# Designing a minibinder against an EF-hand domain-containing protein

The target is an EF-hand domain-containing protein from Moorena.

Target sequence: MLSELQQRKLTRLFNLYDQQTNGVLTQADFERITDNLAAIRGWTPGSPYYDNLLAIYMRIWNGVQKFTDQNQDQQVTLDEWLTYHENVLSDTEGNEAVVNAKAAGIIFLLDSDKDDKVTLEEYRQFFQAYGIDDSQIEEIFGRFDQNNDGYIDKQEILDLVTEFYYSQDPEAPGNWIFGSY

Starting binder sequence: MKFYSKEFLEERKKILKKEKKELKDMFKETFDNRVHSPEGLSRPFDLADMIVEVQEKIKEIDKLL

The two are predicted to dock like this:
């Protein structure tokens, strides 16, 4: 069962994909985020960088759609989105494999240069692709960069993603990985 | 609609729980948490999807019990 905090964070993420406010997610929503991020990073359609980005977003979409869209209408409602995540997150005996796979995908999306470090600028590009207000991004990034070296490394991102999905602490930094909720 | 005995459903659930554990062990043995490429992430994503699929089957059995 999803906690109230988990429902708020996951509803926020749903709304970030559903930028046209249709109340459903479709494949086009994930293609749009791909195009937004690629355009910001200067990656042209058909290039290897673009194709890799698209492949990750399609894996995210297909995973959700596969387990929720039983009527084959290519749409995922908020209720289906929350039910999917309840299933994904409900294993109290260490469902680390599923969360680690999600974290690896998010690290790939964040780290544009593939140097295993995420800069404030890479993080700002990520926010811009999702249409997230970045007026507080320096404060948010500061909560993630606990050693104050100007980067978020791979282990810190893994910890933040784990907090996003599992934390019951309203003060956990990972709660803000997709901005304010 | 077919009806299954509780004994059959409980045995089916036991088998599915064992399969889930095996999939989690396979993920742990093969997962490299380095971010490389969609190709390098393909197997971790496949195993994660298989774990979710087994969890859904278990939930469906629980609805019948």

Every structure and binding effect described here is computed rather than measured.

## 1. Binder positions 31 and 34

Introduce phenylalanine 31 to tryptophan and arginine 34 to glutamate, and what you get is no shift in predicted binding. Binder Phe31 rests against target Asn100 and Ala104. In a shifted pose, the larger tryptophan covers target Ala101, Ala104, Gly105, Lys154 and Leu158, while the loop glutamate finds no stable partner. Binder Phe27 and Pro38 lose some packing, which may offset the gain. The starting design remains the parent, the design on which the next candidate is built.

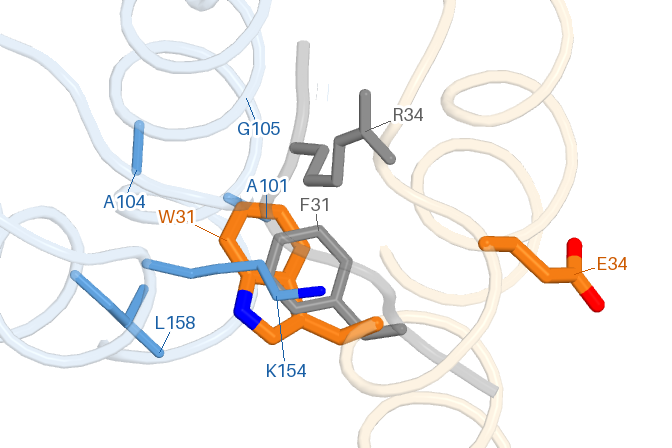
Phenylalanine 31 to tryptophan and arginine 34 to glutamate, with old side chains gray, new ones orange, and target residues including Ala104 and Lys154 blue. In every panel, a dashed line is a polar contact in that particular model; a bond that most other predictions lack is treated as absent in the text.

## 2. Binder positions 37 and 48

Consider serine 37 to threonine with alanine 48 to leucine. The prediction is that binding stays about the same. Leucine keeps alanine's contact with target Val98 and reaches Ala101, while loop position 37 only grazes the target either way. Elsewhere, binder Gln55 loses its hydrogen bond to the backbone of target Asn87, so gains and losses may cancel. Neither replacement is kept.

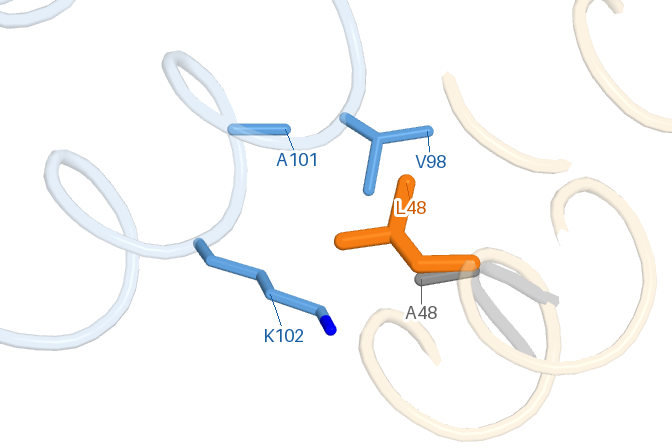
Alanine 48 to leucine, with target Val98, Ala101 and Lys102.

## 3. Binder positions 24 and 49

With lysine 24 to glycine and aspartate 49 to alanine, predicted binding weakens. In the parent, Lys24 brushes target Glu93 and Asn95, and Asp49 lies against target Phe67. The candidate cannot be placed reliably, so its contacts offer no explanation. Glycine might destabilize the binder's first helix, but that is conjecture. The parent stays.

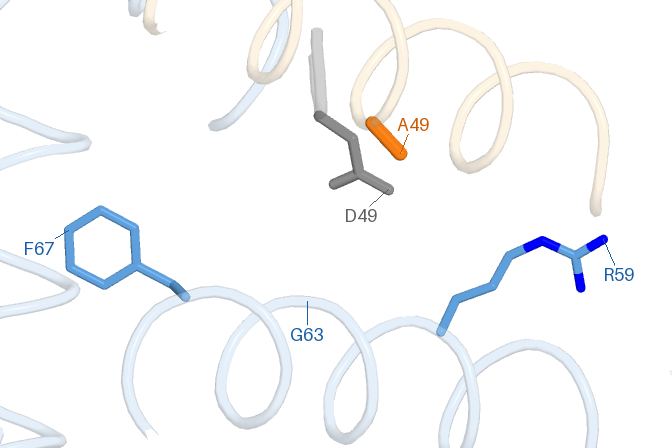
Aspartate 49 to alanine, with target Arg59, Gly63 and Phe67.

## 4. Binder positions 41 and 53

Modeling suggests that leucine 41 to lysine with glutamate 53 to leucine loosens binding relative to the parent. Binder Leu41 sits in a hydrophobic patch formed by target Ile56, Ala104 and Phe108, and Glu53 meets target Phe67. Burying a charge in that patch is probably costly, although the candidate's pose is too uncertain to show it. Both replacements are dropped.

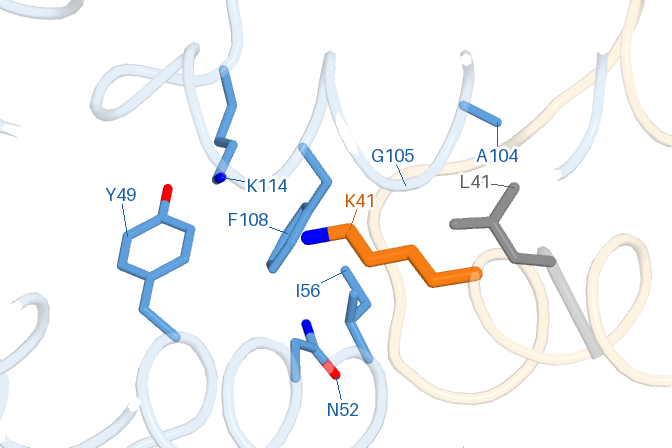
Leucine 41 to lysine, with target residues including Ile56, Ala104 and Phe108.

## 5. Binder positions 33 and 41

Introduce asparagine 33 to tyrosine and leucine 41 to isoleucine, and you get essentially the same predicted binding. Where asparagine only grazes target Lys154, tyrosine makes a backbone hydrogen bond to it and lies against both it and Leu158. Isoleucine keeps target Ile56 and Phe108 but gives up Ala104. The patch seems to accept a hydrophobic residue of similar size, and the parent is retained.

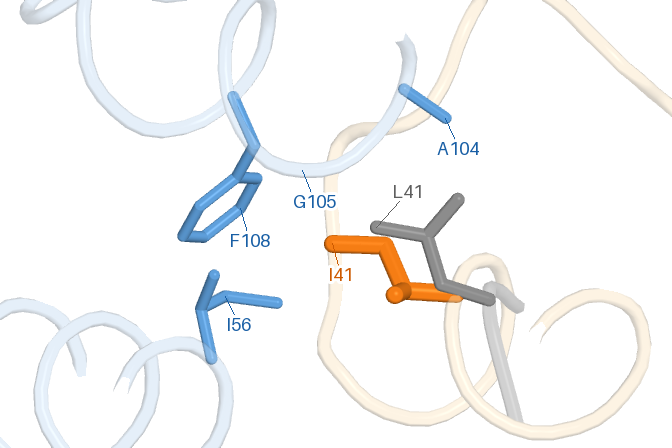
Leucine 41 to isoleucine, with target Ile56, Ala104, Gly105 and Phe108.

## 6. Binder positions 33 and 41 again

For asparagine 33 to phenylalanine with leucine 41 to phenylalanine, the prediction is no real change in binding. Binder Phe33 makes no lasting contact, and Phe41 meets target Ile56, Ala104 and Phe108 just as leucine does. In this parent, a ring apparently fits the patch without adding anything. Neither replacement carries forward.

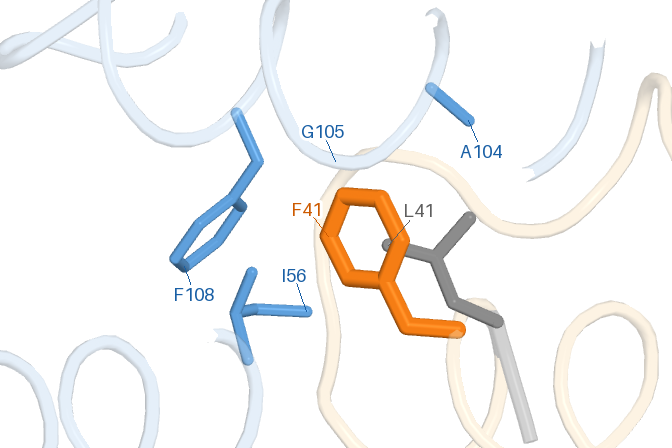
Leucine 41 to phenylalanine, with target Ile56, Ala104, Gly105 and Phe108.

## 7. Binder positions 38 and 44

With proline 38 to methionine and proline 44 to leucine, predicted binding improves greatly. Methionine keeps proline's contacts with target Asn52, Ile56 and Phe108, though not Ala55, and position 44 only skims the target before and after. These local contacts hardly explain the gain.

Both prolines, however, lie in the binder's second helix, and proline lacks the amide hydrogen needed for helical hydrogen bonding. Removing them may let that helix form or seat better. The pose does shift: binder Lys20 moves its salt bridge from target Asp91 to Glu93, and binder Phe31 reaches target Ile107 and Lys154. The pair carries forward in the new parent.

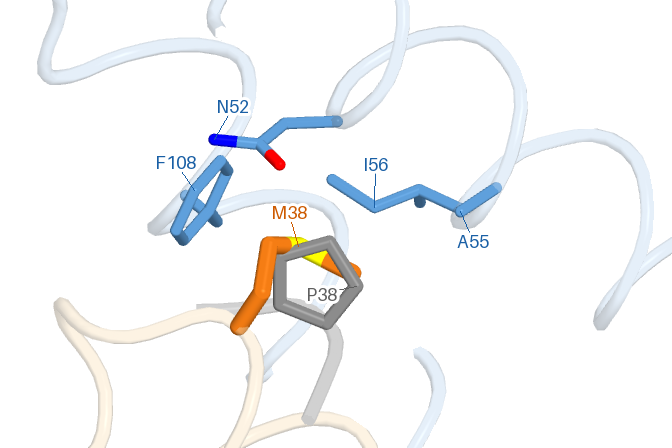
Proline 38 to methionine, with target Asn52, Ala55, Ile56 and Phe108.

## 8. Binder positions 36 and 55

The modeled complex suggests that histidine 36 to glycine with glutamine 55 to serine loosens binding sharply. From the binder's loop, His36 lies against target Asp111, Lys114 and Asp116 and hydrogen-bonds to Asp116. Glycine, lacking a side chain, gives this up. Serine gains a hydrogen bond to target Asp91 but loses glutamine's packing against target Glu93 and Gly94. The salt bridge from binder Lys20 also disappears, so several losses may contribute. The parent stands.

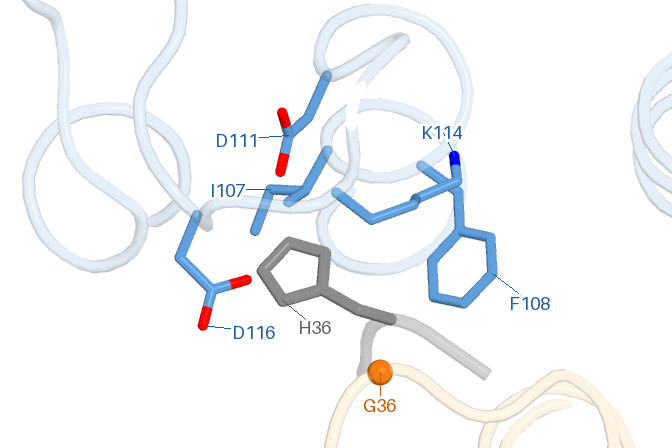
Histidine 36 to glycine, with target residues including Asp111, Lys114 and Asp116.

## 9. Binder positions 36 and 38

Introduce histidine 36 to glycine and methionine 38 to proline, and what you get is a decline in predicted binding. The hydrogen bond to target Asp116 is lost again, and the restored proline meets target Pro48 and Tyr49 while missing Ile56. Both candidates lacking His36 fare worse, which suggests that it anchors the loop, though neither isolates it. The parent is unchanged.

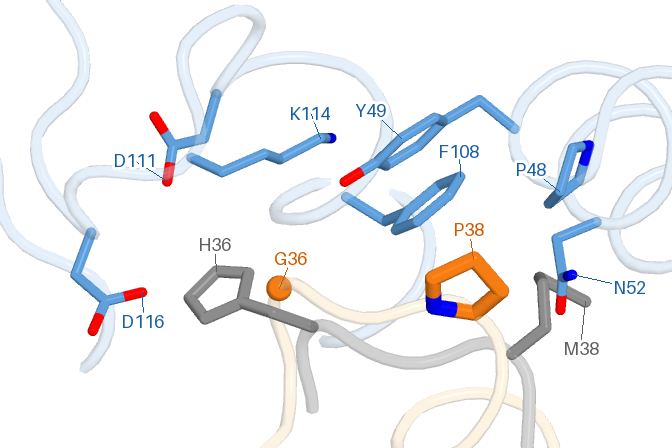
Methionine 38 to proline and histidine 36 to glycine, with target residues including Tyr49, Phe108 and Asp116.

## 10. Binder positions 20 and 27

Take lysine 20 to valine with phenylalanine 27 to methionine. The prediction is much weaker binding. Short, uncharged valine cannot keep lysine's salt bridge to target Glu93. Methionine touches target Ala97 instead of covering Asn100 and Ala101 as the ring does. The first helix probably loses both electrostatic and packing support, and the candidate is set aside.

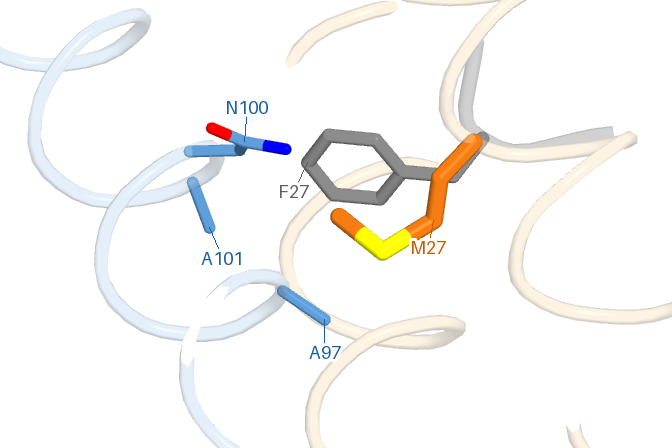
Phenylalanine 27 to methionine, with target Ala97, Asn100 and Ala101.

## 11. Binder positions 31 and 45

With phenylalanine 31 to asparagine and phenylalanine 45 to methionine, computed binding weakens. Binder Phe31 spans target Ala104, Ile107, Lys154 and Leu158, whereas asparagine merely brushes target Asn100. Methionine keeps target Arg59 but loses Ala101, and the pose shifts. Since tryptophan is tolerated in candidate 1, position 31 seems to need a large, mostly nonpolar side chain. The parent keeps both rings.

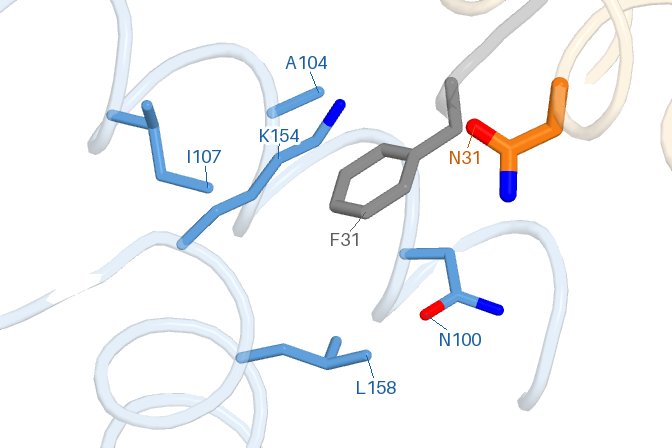
Phenylalanine 31 to asparagine, with target residues including Ala104, Ile107 and Leu158.

## 12. Binder positions 20 and 55

The modeled complex suggests that lysine 20 to arginine with glutamine 55 to histidine tightens binding. Arginine preserves the salt bridge to target Glu93 and also rests against that residue. Histidine retains glutamine's contacts with target Glu93 and Gly94, adding packing and a hydrogen bond to Asp91. Binder Lys24 gains its own salt bridge to target Glu93. Fuller pairing with this acidic stretch plausibly explains the gain, and the candidate becomes the parent.

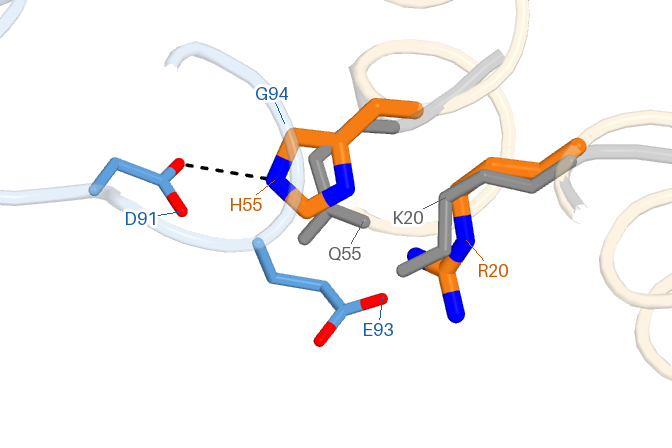
Glutamine 55 to histidine and lysine 20 to arginine, with target Asp91, Glu93 and Gly94.

## 13. Binder positions 41 and 52

Introduce leucine 41 to phenylalanine and valine 52 to isoleucine, and you get a steep fall in predicted binding. Phenylalanine meets the same target residues as leucine, and isoleucine presses against target Val98, which valine only grazes. The contacts do not explain the loss. Because Phe41 is tolerated in candidate 6, the cause may be extra bulk at position 52 or a less forgiving pose in this parent. Neither replacement is kept.

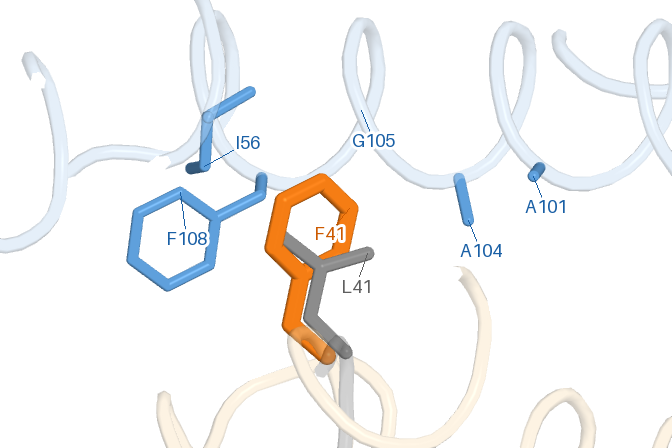
Leucine 41 to phenylalanine, with target residues including Ile56, Gly105 and Phe108.

## 14. Binder positions 45 and 52

For phenylalanine 45 to tyrosine with valine 52 to tyrosine, the prediction is reduced binding. At position 45, either ring contacts target Arg59 and Ala101. Binder Tyr52 extends to target Phe67 and Asn95, where valine makes only glancing contact with the target. Enlarging position 52 again accompanies a decline, although the new hydroxyl at 45 could also be responsible. The parent stays.

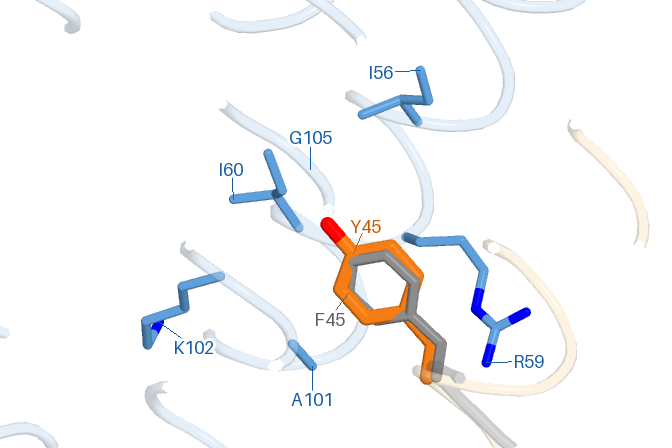
Phenylalanine 45 to tyrosine, with target residues including Arg59, Ile60 and Ala101.

## 15. Binder positions 41 and 55

With leucine 41 to tryptophan and histidine 55 to tyrosine, predicted binding weakens greatly. Tyrosine keeps histidine's partners. Tryptophan reaches beyond leucine to target Leu53 and Leu109 and hydrogen-bonds to the backbone of Ala101. Yet binder Met38 loses target Ile56, and binder Lys24 loses its hydrogen bond to the backbone of target Glu93. The bulkier rings may win contacts at the expense of overall fit. The candidate is dropped.

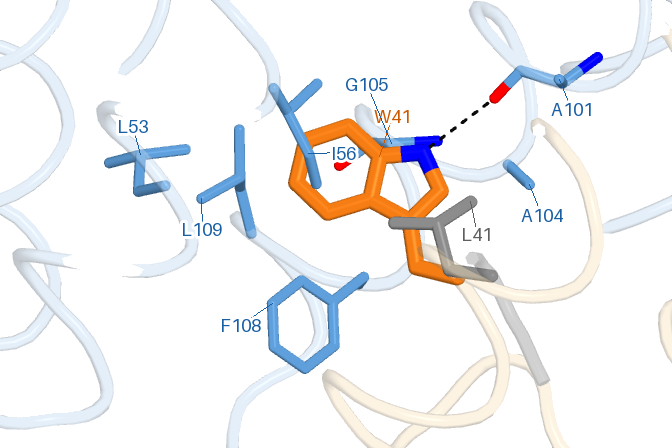
Leucine 41 to tryptophan, with target residues including Leu53, Ala101 and Leu109.

## 16. Binder positions 24 and 51

The model suggests that lysine 24 to isoleucine with isoleucine 51 to arginine loosens binding. Binder Lys24 holds target Glu93 by both side chain and backbone, and isoleucine does neither. Arginine keeps position 51's contact with target Ala97 and supplies a hydrogen bond to the Glu93 backbone, but no salt bridge. That missing charge pair may account for the decline. The parent is retained.

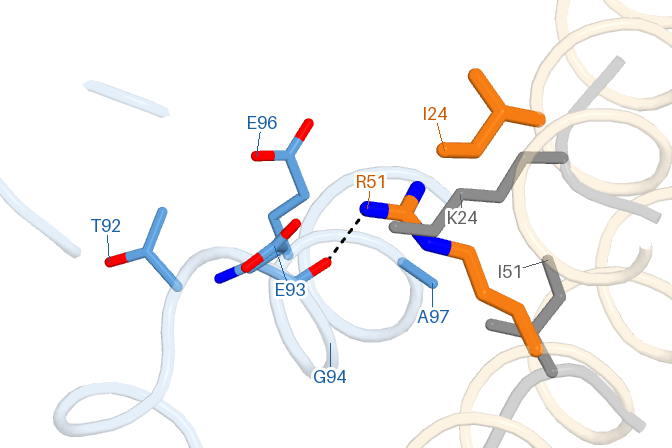
Isoleucine 51 to arginine and lysine 24 to isoleucine, with target residues including Glu93 and Ala97.

## 17. Binder positions 27 and 55

Introduce phenylalanine 27 to threonine and histidine 55 to arginine, and what you get is a large drop in predicted binding. Threonine touches target Ala97 and Asn100 but loses Ala101. Arginine forms a salt bridge with target Asp91 and bonds to the backbone of Asn87 and Val88, leaving Glu93 and Gly94. As in candidate 10, removing binder Phe27 accompanies a severe loss, so its ring probably matters. Neither replacement carries forward.

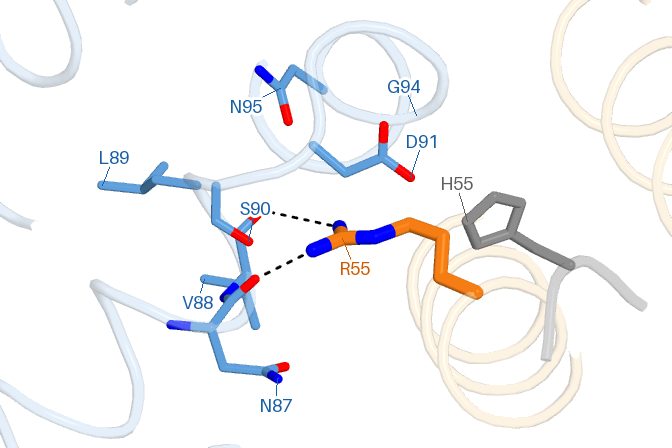
Histidine 55 to arginine, with target residues including Asn87, Val88 and Asp91.

## 18. Binder positions 30 and 52

Consider threonine 30 to isoleucine with valine 52 to serine. The prediction is enhanced binding. Valine only skims target Gly94, Asn95 and Val98, whereas serine hydrogen-bonds to Asn95. Binder Phe27 gains target Ala97 and binder Ala48 gains target Val98, although binder Phe31 and His36 shed some packing. A small polar residue may suit this spot better. Position 30 has no stable target contact either way, but could help indirectly. Both replacements are kept.

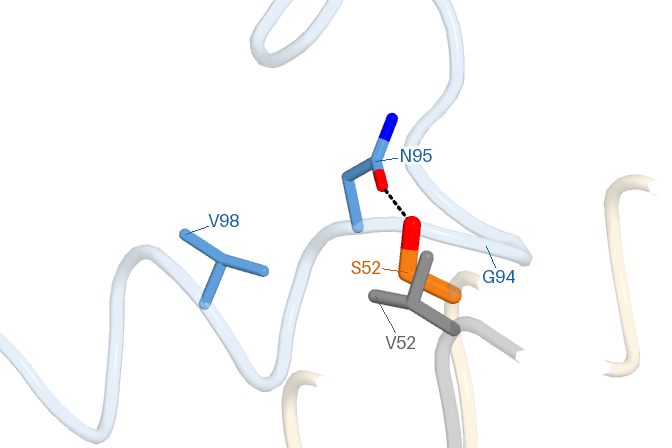
Valine 52 to serine, with target Gly94, Asn95 and Val98.

## What the target wants from a binder

Candidate 18 is the best design overall, with a confidently modeled interface and far better predicted binding than the start. It carries the replacements from candidates 7, 12 and 18: Arg20, Ile30, Met38, Leu44, Ser52 and His55.

Final binder sequence: MKFYSKEFLEERKKILKKERKELKDMFKEIFDNRVHSMEGLSRLFDLADMISEVHEKIKEIDKLL

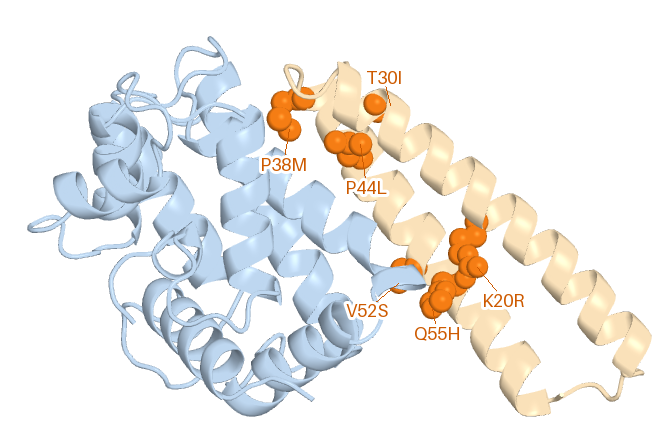
The final complex, with the target pale blue, the binder pale orange, and side chains that differ from the start as orange spheres.

Because replacements come in pairs, preferences at single positions are inferences. The predictions favor a hydrophobic center, with binder Phe27 and Phe31 along the target helix from Ala97 to Ala104, and binder Met38 and Leu41 against target Ile56 and Phe108. Beside them, binder Phe45 lies against target Arg59, which also takes a hydrogen bond from binder Ser42 and a salt bridge from Asp46.

Around this center, they favor matched polar partners: positive side chains at binder positions 20 and 24 for target Glu93, histidines at 36 and 55 for target Asp116 and Asp91 respectively, and a small hydrogen-bonding residue at 52 for target Asn95.

They disfavor the proline pair in the binder's second helix, glycine at 36, loss of the rings at 27 and 31, a charge or a very large ring at 41, and added bulk at 52. Extra contacts alone are a poor guide to predicted binding, so a larger side chain must also preserve the fit of its neighbors.